# Shaping a minibinder against human C11orf68

The target is human C11orf68, also called UPF0696 protein C11orf68. Its binding site combines a helix near the start of the chain, two other helical stretches and the surrounding loops.

Target sequence: EDGFTAEHLAAEAMAADMDPWLVFDARTTPATELDAWLAKYPPSQVTRYGDPGSPNSEPVGWIAVYGQGYSPNSGDVQGLQAAWEALQTSGRPITPGTLRQLAITHHVLSGKWLMHLAPGFKLDHAWAGIARAVVEGQLQVAKVSPRAKEGGRQVICVYTDDFTDRLGVLEADSAIRAAGIKCLLTYKPDVYTYLGIYRANRWHLCPTLYESRFQLGGSARGSRVLDRANNVELT

The binder has 85 residues and faces the site with its second and third helices.

Starting sequence: SPEEIREEIEELLEKAEELLEEAEKLFKEGVDPRKARMLLMEVFKLLWEALRLAEKLGNRELLERAWELIRRAWQLLLKLRELLK

A model of the two together, with the target as the first chain:
């Protein structure tokens, strides 16, 4: 049993940020071209480092779709890192409120809904649905990992621009469900990702703020959302 | 045995620190940031294994050494990301 699988994958995900991405950018590319692009680059067939028989010969860190409203601003990540290092040596307690305040102060407010799927049709179909929702304006930005050498589970990340805006986060969950997604979703603010705070962290912080579970039936929402920090159902 | 596990952890931490120092040097000199990233990925592999074994053994000193190296490694990884993104 590997208690640090998420932490290892997180380091690999951060490393992937540094390699080229395959991007469909709705701000510069007509929506009518999306289906051809999706057919060319299904995430189950795009390989992380390229190989014969894949659609890509170069490394691909991520496959992404940017919506019309995408604003490329990750905030003051360097200042966040410096403040975090100072905080760790200060003797001051480190709590979820501490992380929230760091994120606000340094404008690192984005977060993402995460889903994990095995390579194959189900992953590619889910990604296509998300990508269409982004191009149509129901979501702002999404990315999906390419296929790893072992063919392990891949991740789709659907971003929101402010994790402190609960309504915005819940609206993104609803849009994901409207795109036909039925799997478990978990929500993680980017501040935790940038600071390397995952499940097995030394401060016992919970980097997952929300869980969303598909709700069969009913006319509204399509999901049951749990606030992990307060152990309270929001829906 | 506990002594064999302790020795394995120490070897992992020593190697991880050696590679981390090399990666830090490459980054500071600006010579080969992609090699620095490659070394860092190996550092994390070594450190997560060291941490897993140290938790199994219940050795607080080794746990703290592993977490400190993880902190340094993550700092460098984020700096590389900001440089290379």
């Amino acid at each position: 049993e590997d208690g640090f699988t998420a932490e290892h994958l997180a380091a690999e995900a951060m490393a992937a940020d540094m390699d080229p991405w395959l991007v469909f950018d709705a701000r510069t590319t007509p929506a009518t071209e999306l289906d051809a692009w999706l057919a060319k680059y299904p995430p189950s067939q795009v390989t992380r480092y390229g190989d014969p028989g894949s659609p890509n010969s170069e490394p691909v860190g991520w496959i992404a779709v940017y919506g019309q409203g995408y604003s490329p601003n990750s905030g003051d990540v360097q200042g966040l890192q410096a403040a975090w290092e100072a905080l760790q040596t200060s003797g001051r307690p480190i709590t979820p409120g501490t992380l929230r305040q760091l994120a606000i102060t340094h404008h690192v407010l984005s977060g993402k809904w995460l889903m994990h799927l095995a390579p194959g049709f189900k992953l590619d179909h889910a990604w296509a649905g998300i990508a269409r929702a982004v191009v149509e304006g129901q979501l702002q930005v999404a990315k999906v990992s390419p296929r790893a050498k072992e063919g392990g589970r891949q991740v789709i990340c659907v971003y929101t621009d402010d994790f402190t805006d609960r309504l915005g986060v819940l609206e993104a969950d609803s849009a994901i469900r409207a795109a036909g997604i039925k799997c478990l979703l978990t929500y993680k603010p980017d501040v935790y990702t940038y600071l390397g705070i995952y499940r097995a962290n030394r401060w016992h912080l919970c980097p997952t703020l929300y869980e969303s579970r598909f709700q069969l039936g009913g006319s509204a929402r399509g999901s049951r959302v749990l606030d992990r920090a307060n152990n309270v159902e929001l829906t | 045995s506990p002594e064999e596990i302790r020795e394995e952890i120490e070897e992992l931490l020593e190697k991880a620190e050696e590679l981390l120092e090399e990666a830090e040097k490459l980054f500071k000199e600006g010579v080969d940031p992609r090699k620095a990233r490659m070394l860092l990925m190996e550092v994390f592999k070594l450190l997560w294994e060291a941490l897993r074994l140290a938790e199994k053994l219940g050795n607080r000193e080794l746990l703290e050494r592993a977490w400190e190296l993880i902190r340094r490694a993550w700092q460098l990884l984020l700096k590389l990301r900001e440089l290379l993104k």

All structures and binding effects here are model predictions, not experimental findings. Each step mutates the parent, meaning the best binder so far. Residues belong to the binder unless marked as the target's.

## The flanks of helices 2 and 3

Does the L19K+R71M variant bind the target more tightly than the parent does? No, it is predicted to bind about as tightly, so the parent stays. Arg71 on helix 3 forms a salt bridge with target Glu85, whereas Met71 rests against target Trp203, possibly an even trade. Position 19, on helix 1, has no lasting target contact either way.

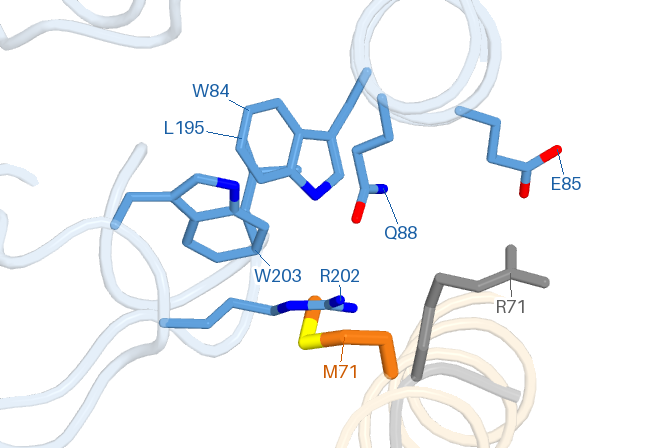
R71M near target Trp84, Glu85 and Trp203, with the old side chain in gray, the new in orange and target residues in blue. In every panel, a dashed line is a polar contact in that particular model; the text follows the consensus of the predictions, so the two can differ.

Which direction does affinity move with M38E+K79M? Predicted affinity stays put, and neither mutation is kept. Position 38 on helix 2 does not engage the target before or after, and Met79 on helix 3 only grazes target Gln81, as lysine does.

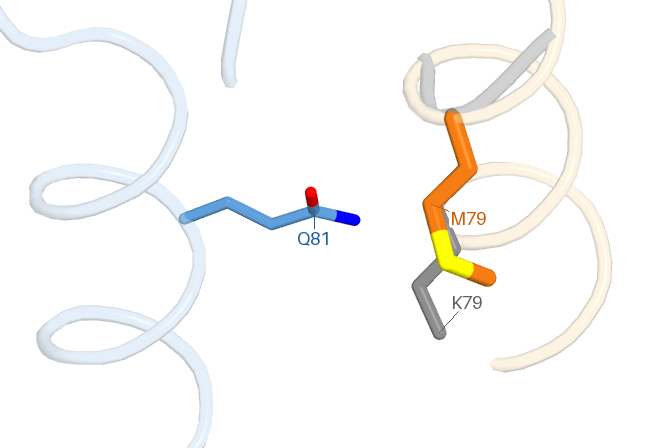
K79M beside target Gln81.

Is M38E+L51F a gain-of-affinity pair? No, it sharply reduces predicted affinity and is dropped. Leu51 on helix 2 lies against target Phe4, a contact Phe51 fails to hold, while position 38 remains uninvolved. The rigid ring may not fit where leucine does, though the pairing leaves the blame uncertain.

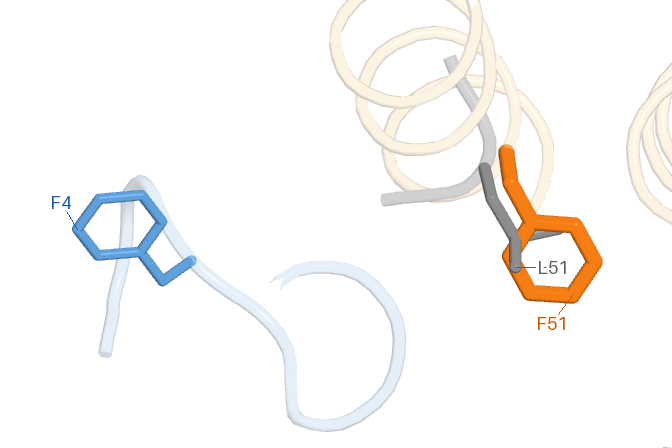
L51F beside target Phe4.

Does M38E+E64S raise, lower or preserve binding? It lowers predicted binding, so the starting design remains the parent. Neither position 38 nor position 64 on helix 3 holds a steady target contact before or after, so the contacts do not explain the loss.

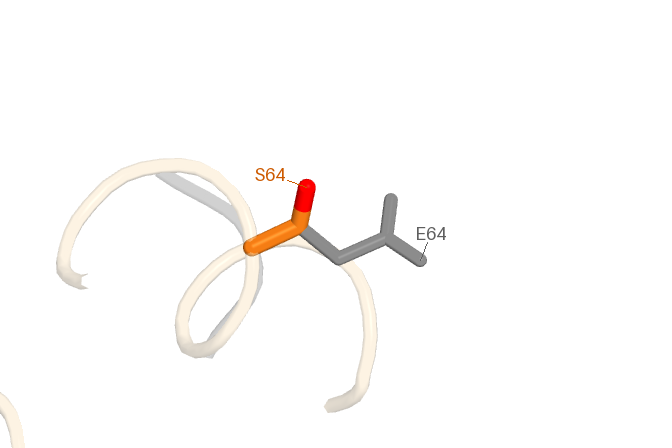
E64S, with no target residue close enough to draw.

## Along the face of helix 3

Does E55N+L77K bind more tightly than the parent? No, it is predicted to bind far less tightly and is discarded. In the parent, Glu55 on helix 2 touches target Phe4, and Leu77 nestles among target Ala11, Met14 and Met18. The variant cannot be placed reliably on the target, so its contacts are unknown. The cost of burying a charged lysine in that hydrophobic patch is a plausible cause, but E55N may contribute.

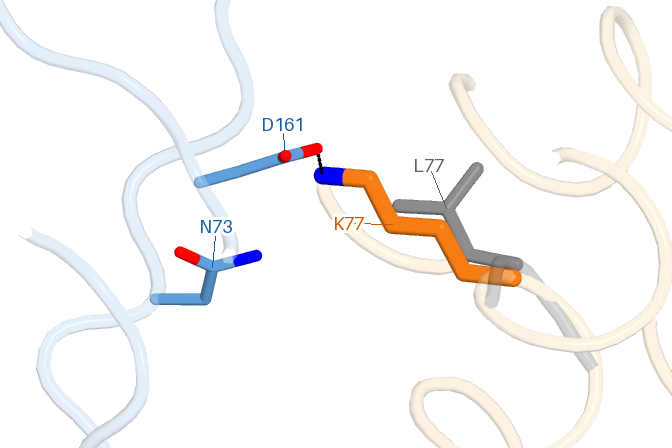
L77K with target Asn73 and Asp161, the old binder laid onto the new pose.

Which way does affinity move with I70V+Q75M+K79R? Upward in the prediction, and this variant becomes the parent. Gln75 hydrogen-bonds to target Glu85. Met75 gives that up, keeps a backbone hydrogen bond with target Gln81, and settles against target Gln81, Trp84 and Leu195. Where Lys79 only brushes the target, Arg79 hydrogen-bonds to its Gln81 and forms a salt bridge with its Glu85.

Val70 adds a faint touch on target Tyr198, where isoleucine has no steady contact. The mutations may cooperate, with methionine covering nonpolar surface while arginine takes over the acidic partner, but none is tested alone.

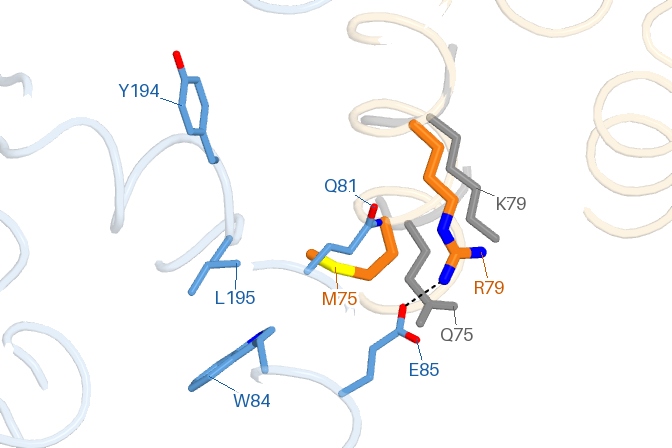
Q75M and K79R among target Gln81, Trp84, Glu85, Tyr194 and Leu195.

Is R52V+L78F a gain-of-affinity change? No, it reduces modelled affinity and is not kept. Val52 on helix 2 meets target Gly3 and Phe4, where arginine only skims the latter. Phe78 retains leucine's contacts with target Met14, Val77 and Tyr194 and adds target Gln81. However, Lys45 loses its contact with target His8, and Trp48 its hydrogen bond to that residue. Extra local packing may come at the expense of the fit elsewhere.

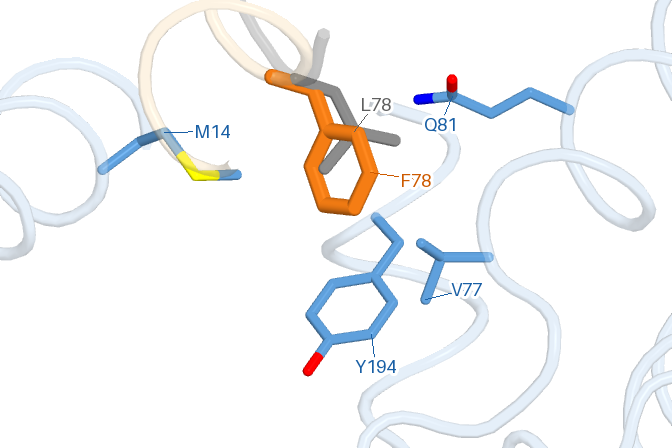
L78F among target Met14, Val77, Gln81 and Tyr194.

Does M38E+R71Q strengthen, weaken or preserve binding? It preserves predicted binding, and the parent stands. Arg71 by now only grazes target Glu85 and Gln88, whereas Gln71 hydrogen-bonds to the backbone of target Leu195 and leans on target Trp203. Position 38 again has no steady partner. The new contacts bring no evident net benefit in this pair.

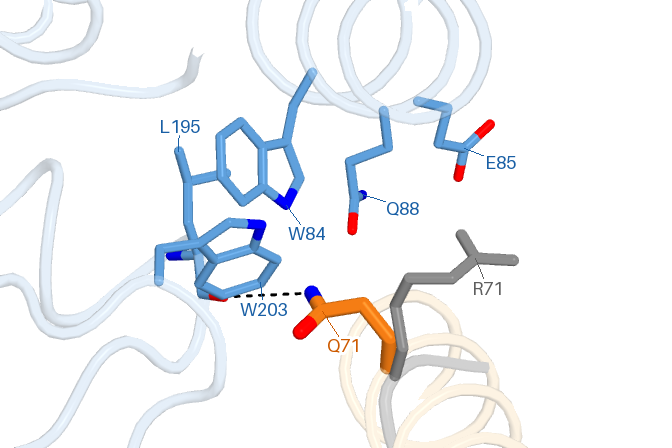
R71Q near target Trp84, Glu85, Gln88, Leu195 and Trp203.

Does L19K+R71Q+L84Y bind more tightly than the parent? Yes, it is predicted to, and all three mutations carry forward. Gln71 again exchanges arginine's glancing contacts for target Trp203. Tyr84 has less contact with target Met18 than leucine does, and position 19 stays off the interface. Elsewhere, Met41 and Leu77 pick up target Ala15, hinting at a small shift in seating. Since L19K and R71Q each appear in an earlier neutral pair and L84Y is never isolated, the credit belongs to the combination.

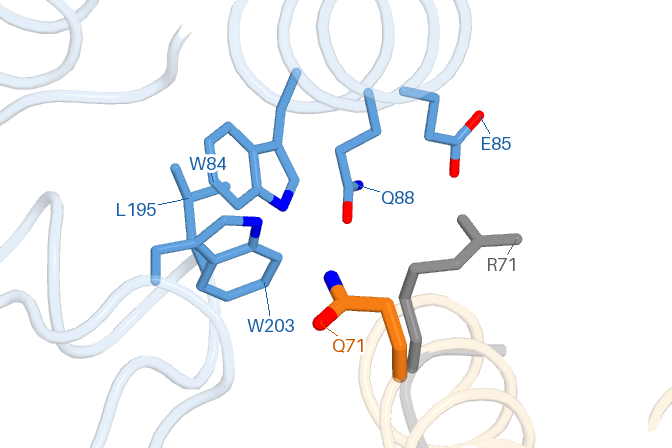
R71Q in the triple mutant, with target Trp84, Glu85, Gln88, Leu195 and Trp203.

## Around the target's first helix and nearby loops

Where does affinity go with R37V? Steeply downward in the prediction, so arginine stays. Arg37 on helix 2 forms a salt bridge with target Asp19 and a hydrogen bond to the backbone of target Ala15. Valine still touches target Ala15 and Met18 but can make neither polar link. This single mutation suggests that those links far outweigh any repulsion from nearby target Arg48.

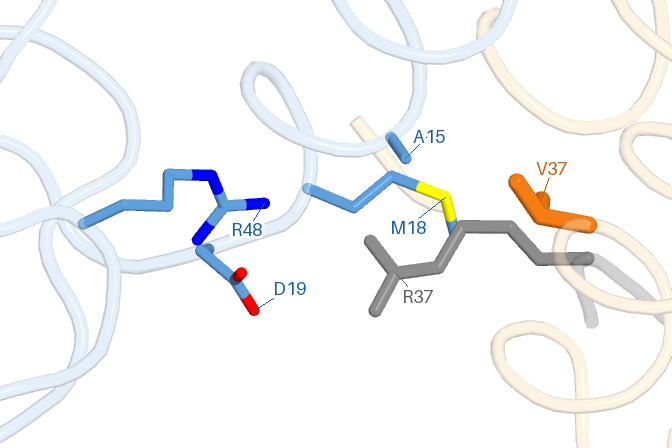
R37V with target Ala15, Met18, Asp19 and Arg48.

Is L78V a gain-of-affinity substitution? No, computed affinity is essentially unchanged, and the parent is retained. The shorter valine keeps target Met14 and Tyr194 while letting go of target Val77 and Gln81, which suggests that leucine's extra reach is dispensable.

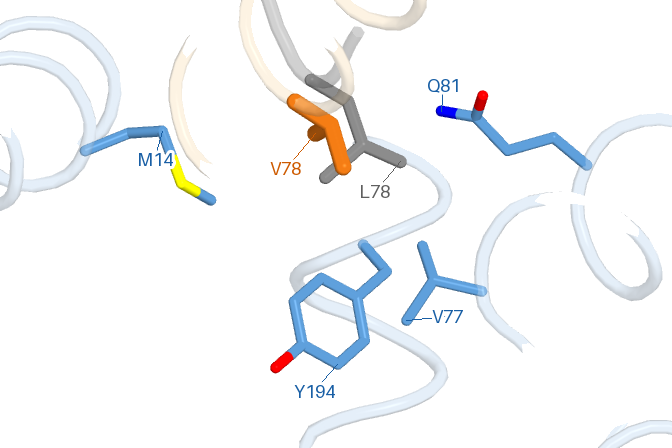
L78V among target Met14, Val77, Gln81 and Tyr194.

Does L26K+L78V raise, lower or preserve binding? Modelled binding is preserved, and the pair is not adopted. Val78 sheds the same contacts as before, and position 26 on helix 1 has no steady target partner as leucine or lysine. Gln71 gains hydrogen bonds to target Trp84 and the backbone of target Leu195, perhaps offsetting packing lost nearby.

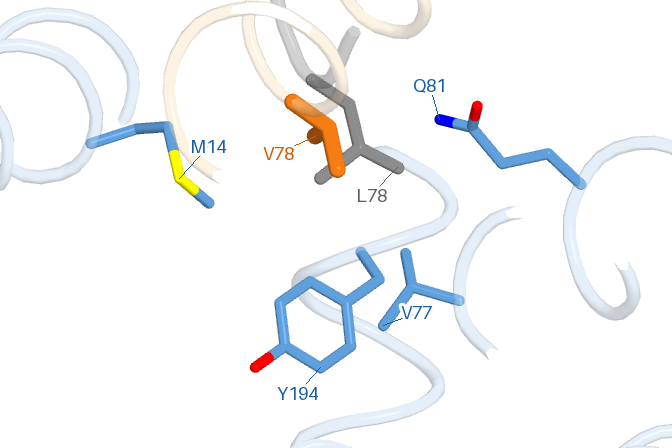
L78V in the double mutant, with target Met14, Val77, Gln81 and Tyr194.

Does the E64D variant bind more tightly than the parent? No, just as tightly by prediction, so the parent stays. Asp64 forms a salt bridge with target Arg202 that Glu64 lacks. Such a bridge may earn little at the rim of an interface, where water competes for both charges.

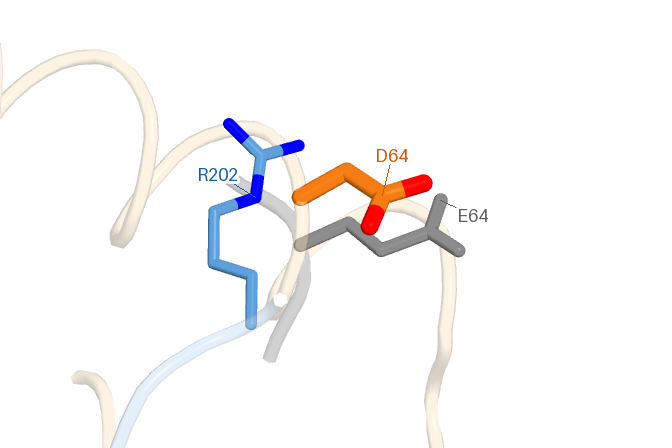
E64D beside target Arg202.

Which direction does affinity take with L26K+K45L? Predicted affinity holds level, and the parent is unchanged. Leu45 on helix 2 rests against target His8 just as lysine does, suggesting that this contact needs a hydrocarbon surface more than a charge. Position 26 again sits outside the interface.

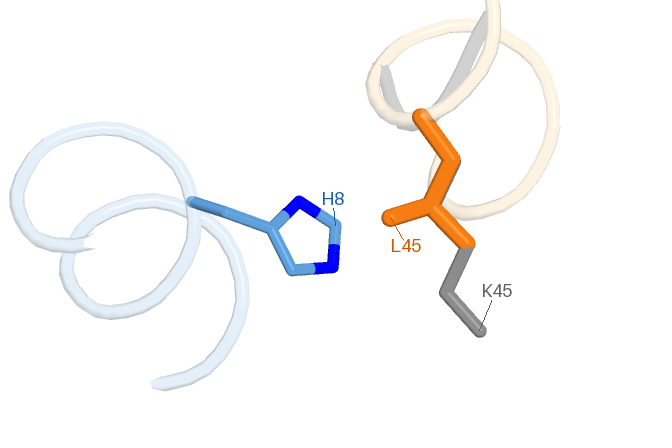
K45L beside target His8.

Is K45L+E64D+L78V a gain-of-affinity combination? Yes, predicted affinity improves slightly, making this the new parent. Leu45 keeps the contact with target His8, Asp64 only just reaches target Arg202, and Val78 holds target Met14, Gln81 and Tyr194 but releases target Val77. Gln71 gains hydrogen bonds to target Trp84 and the backbone of target Leu195, and Trp74 gains one to the backbone of target Thr193. Each mutation appears earlier in a neutral variant, so small effects may be adding up.

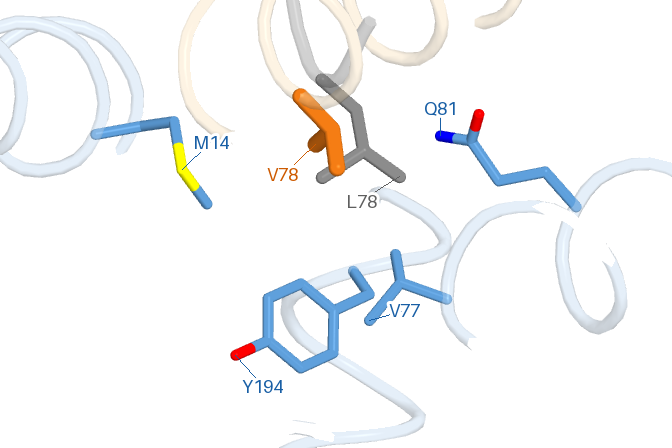
L78V in the triple mutant, with target Met14, Val77, Gln81 and Tyr194.

## The whole interface

The best design carries L19K+K45L+E64D+I70V+R71Q+Q75M+L78V+K79R+L84Y. It is predicted to bind far better than the starting design, and its interface is modelled with confidence.

Final sequence: SPEEIREEIEELLEKAEEKLEEAEKLFKEGVDPRKARMLLMEVFLLLWEALRLAEKLGNRELLDRAWELVQRAWMLLVRLRELYK

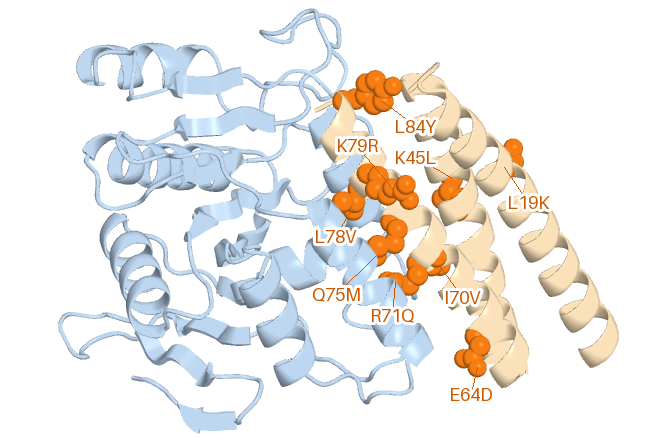
The final complex, with the target in pale blue, the binder in pale orange and side chains that differ from the start as orange spheres.

The predictions favor a largely hydrophobic face against the target's first helix. Met41, Phe44, Trp74 and Leu77 gather around target Ala11, Leu80 covers target Met18, and Trp48 and Leu51 meet target Phe4 in the adjoining loop. Among these, only positions 51 and 77 are varied, so the case for the rest is structural.

At the acidic end of that face, the predictions favor arginine at position 37, reaching both target Asp19 and the target backbone. Arg81, never varied, pairs with target Asp17. Toward target Trp84, Leu195 and Trp203, the favored combinations put a flexible nonpolar methionine at 75 and a hydrogen-bonding glutamine at 71. Arg79 arrives with Met75, though its salt bridge is not among the final contacts. Position 78 accepts leucine or valine, position 45 lysine or leucine, and position 64 either acidic residue.

The clearest thing to avoid is stripping position 37 of its polar reach. Lysine at 77, phenylalanine at 51 or 78, and serine at 64 also warrant caution, although each lowers predicted binding in the company of a second mutation.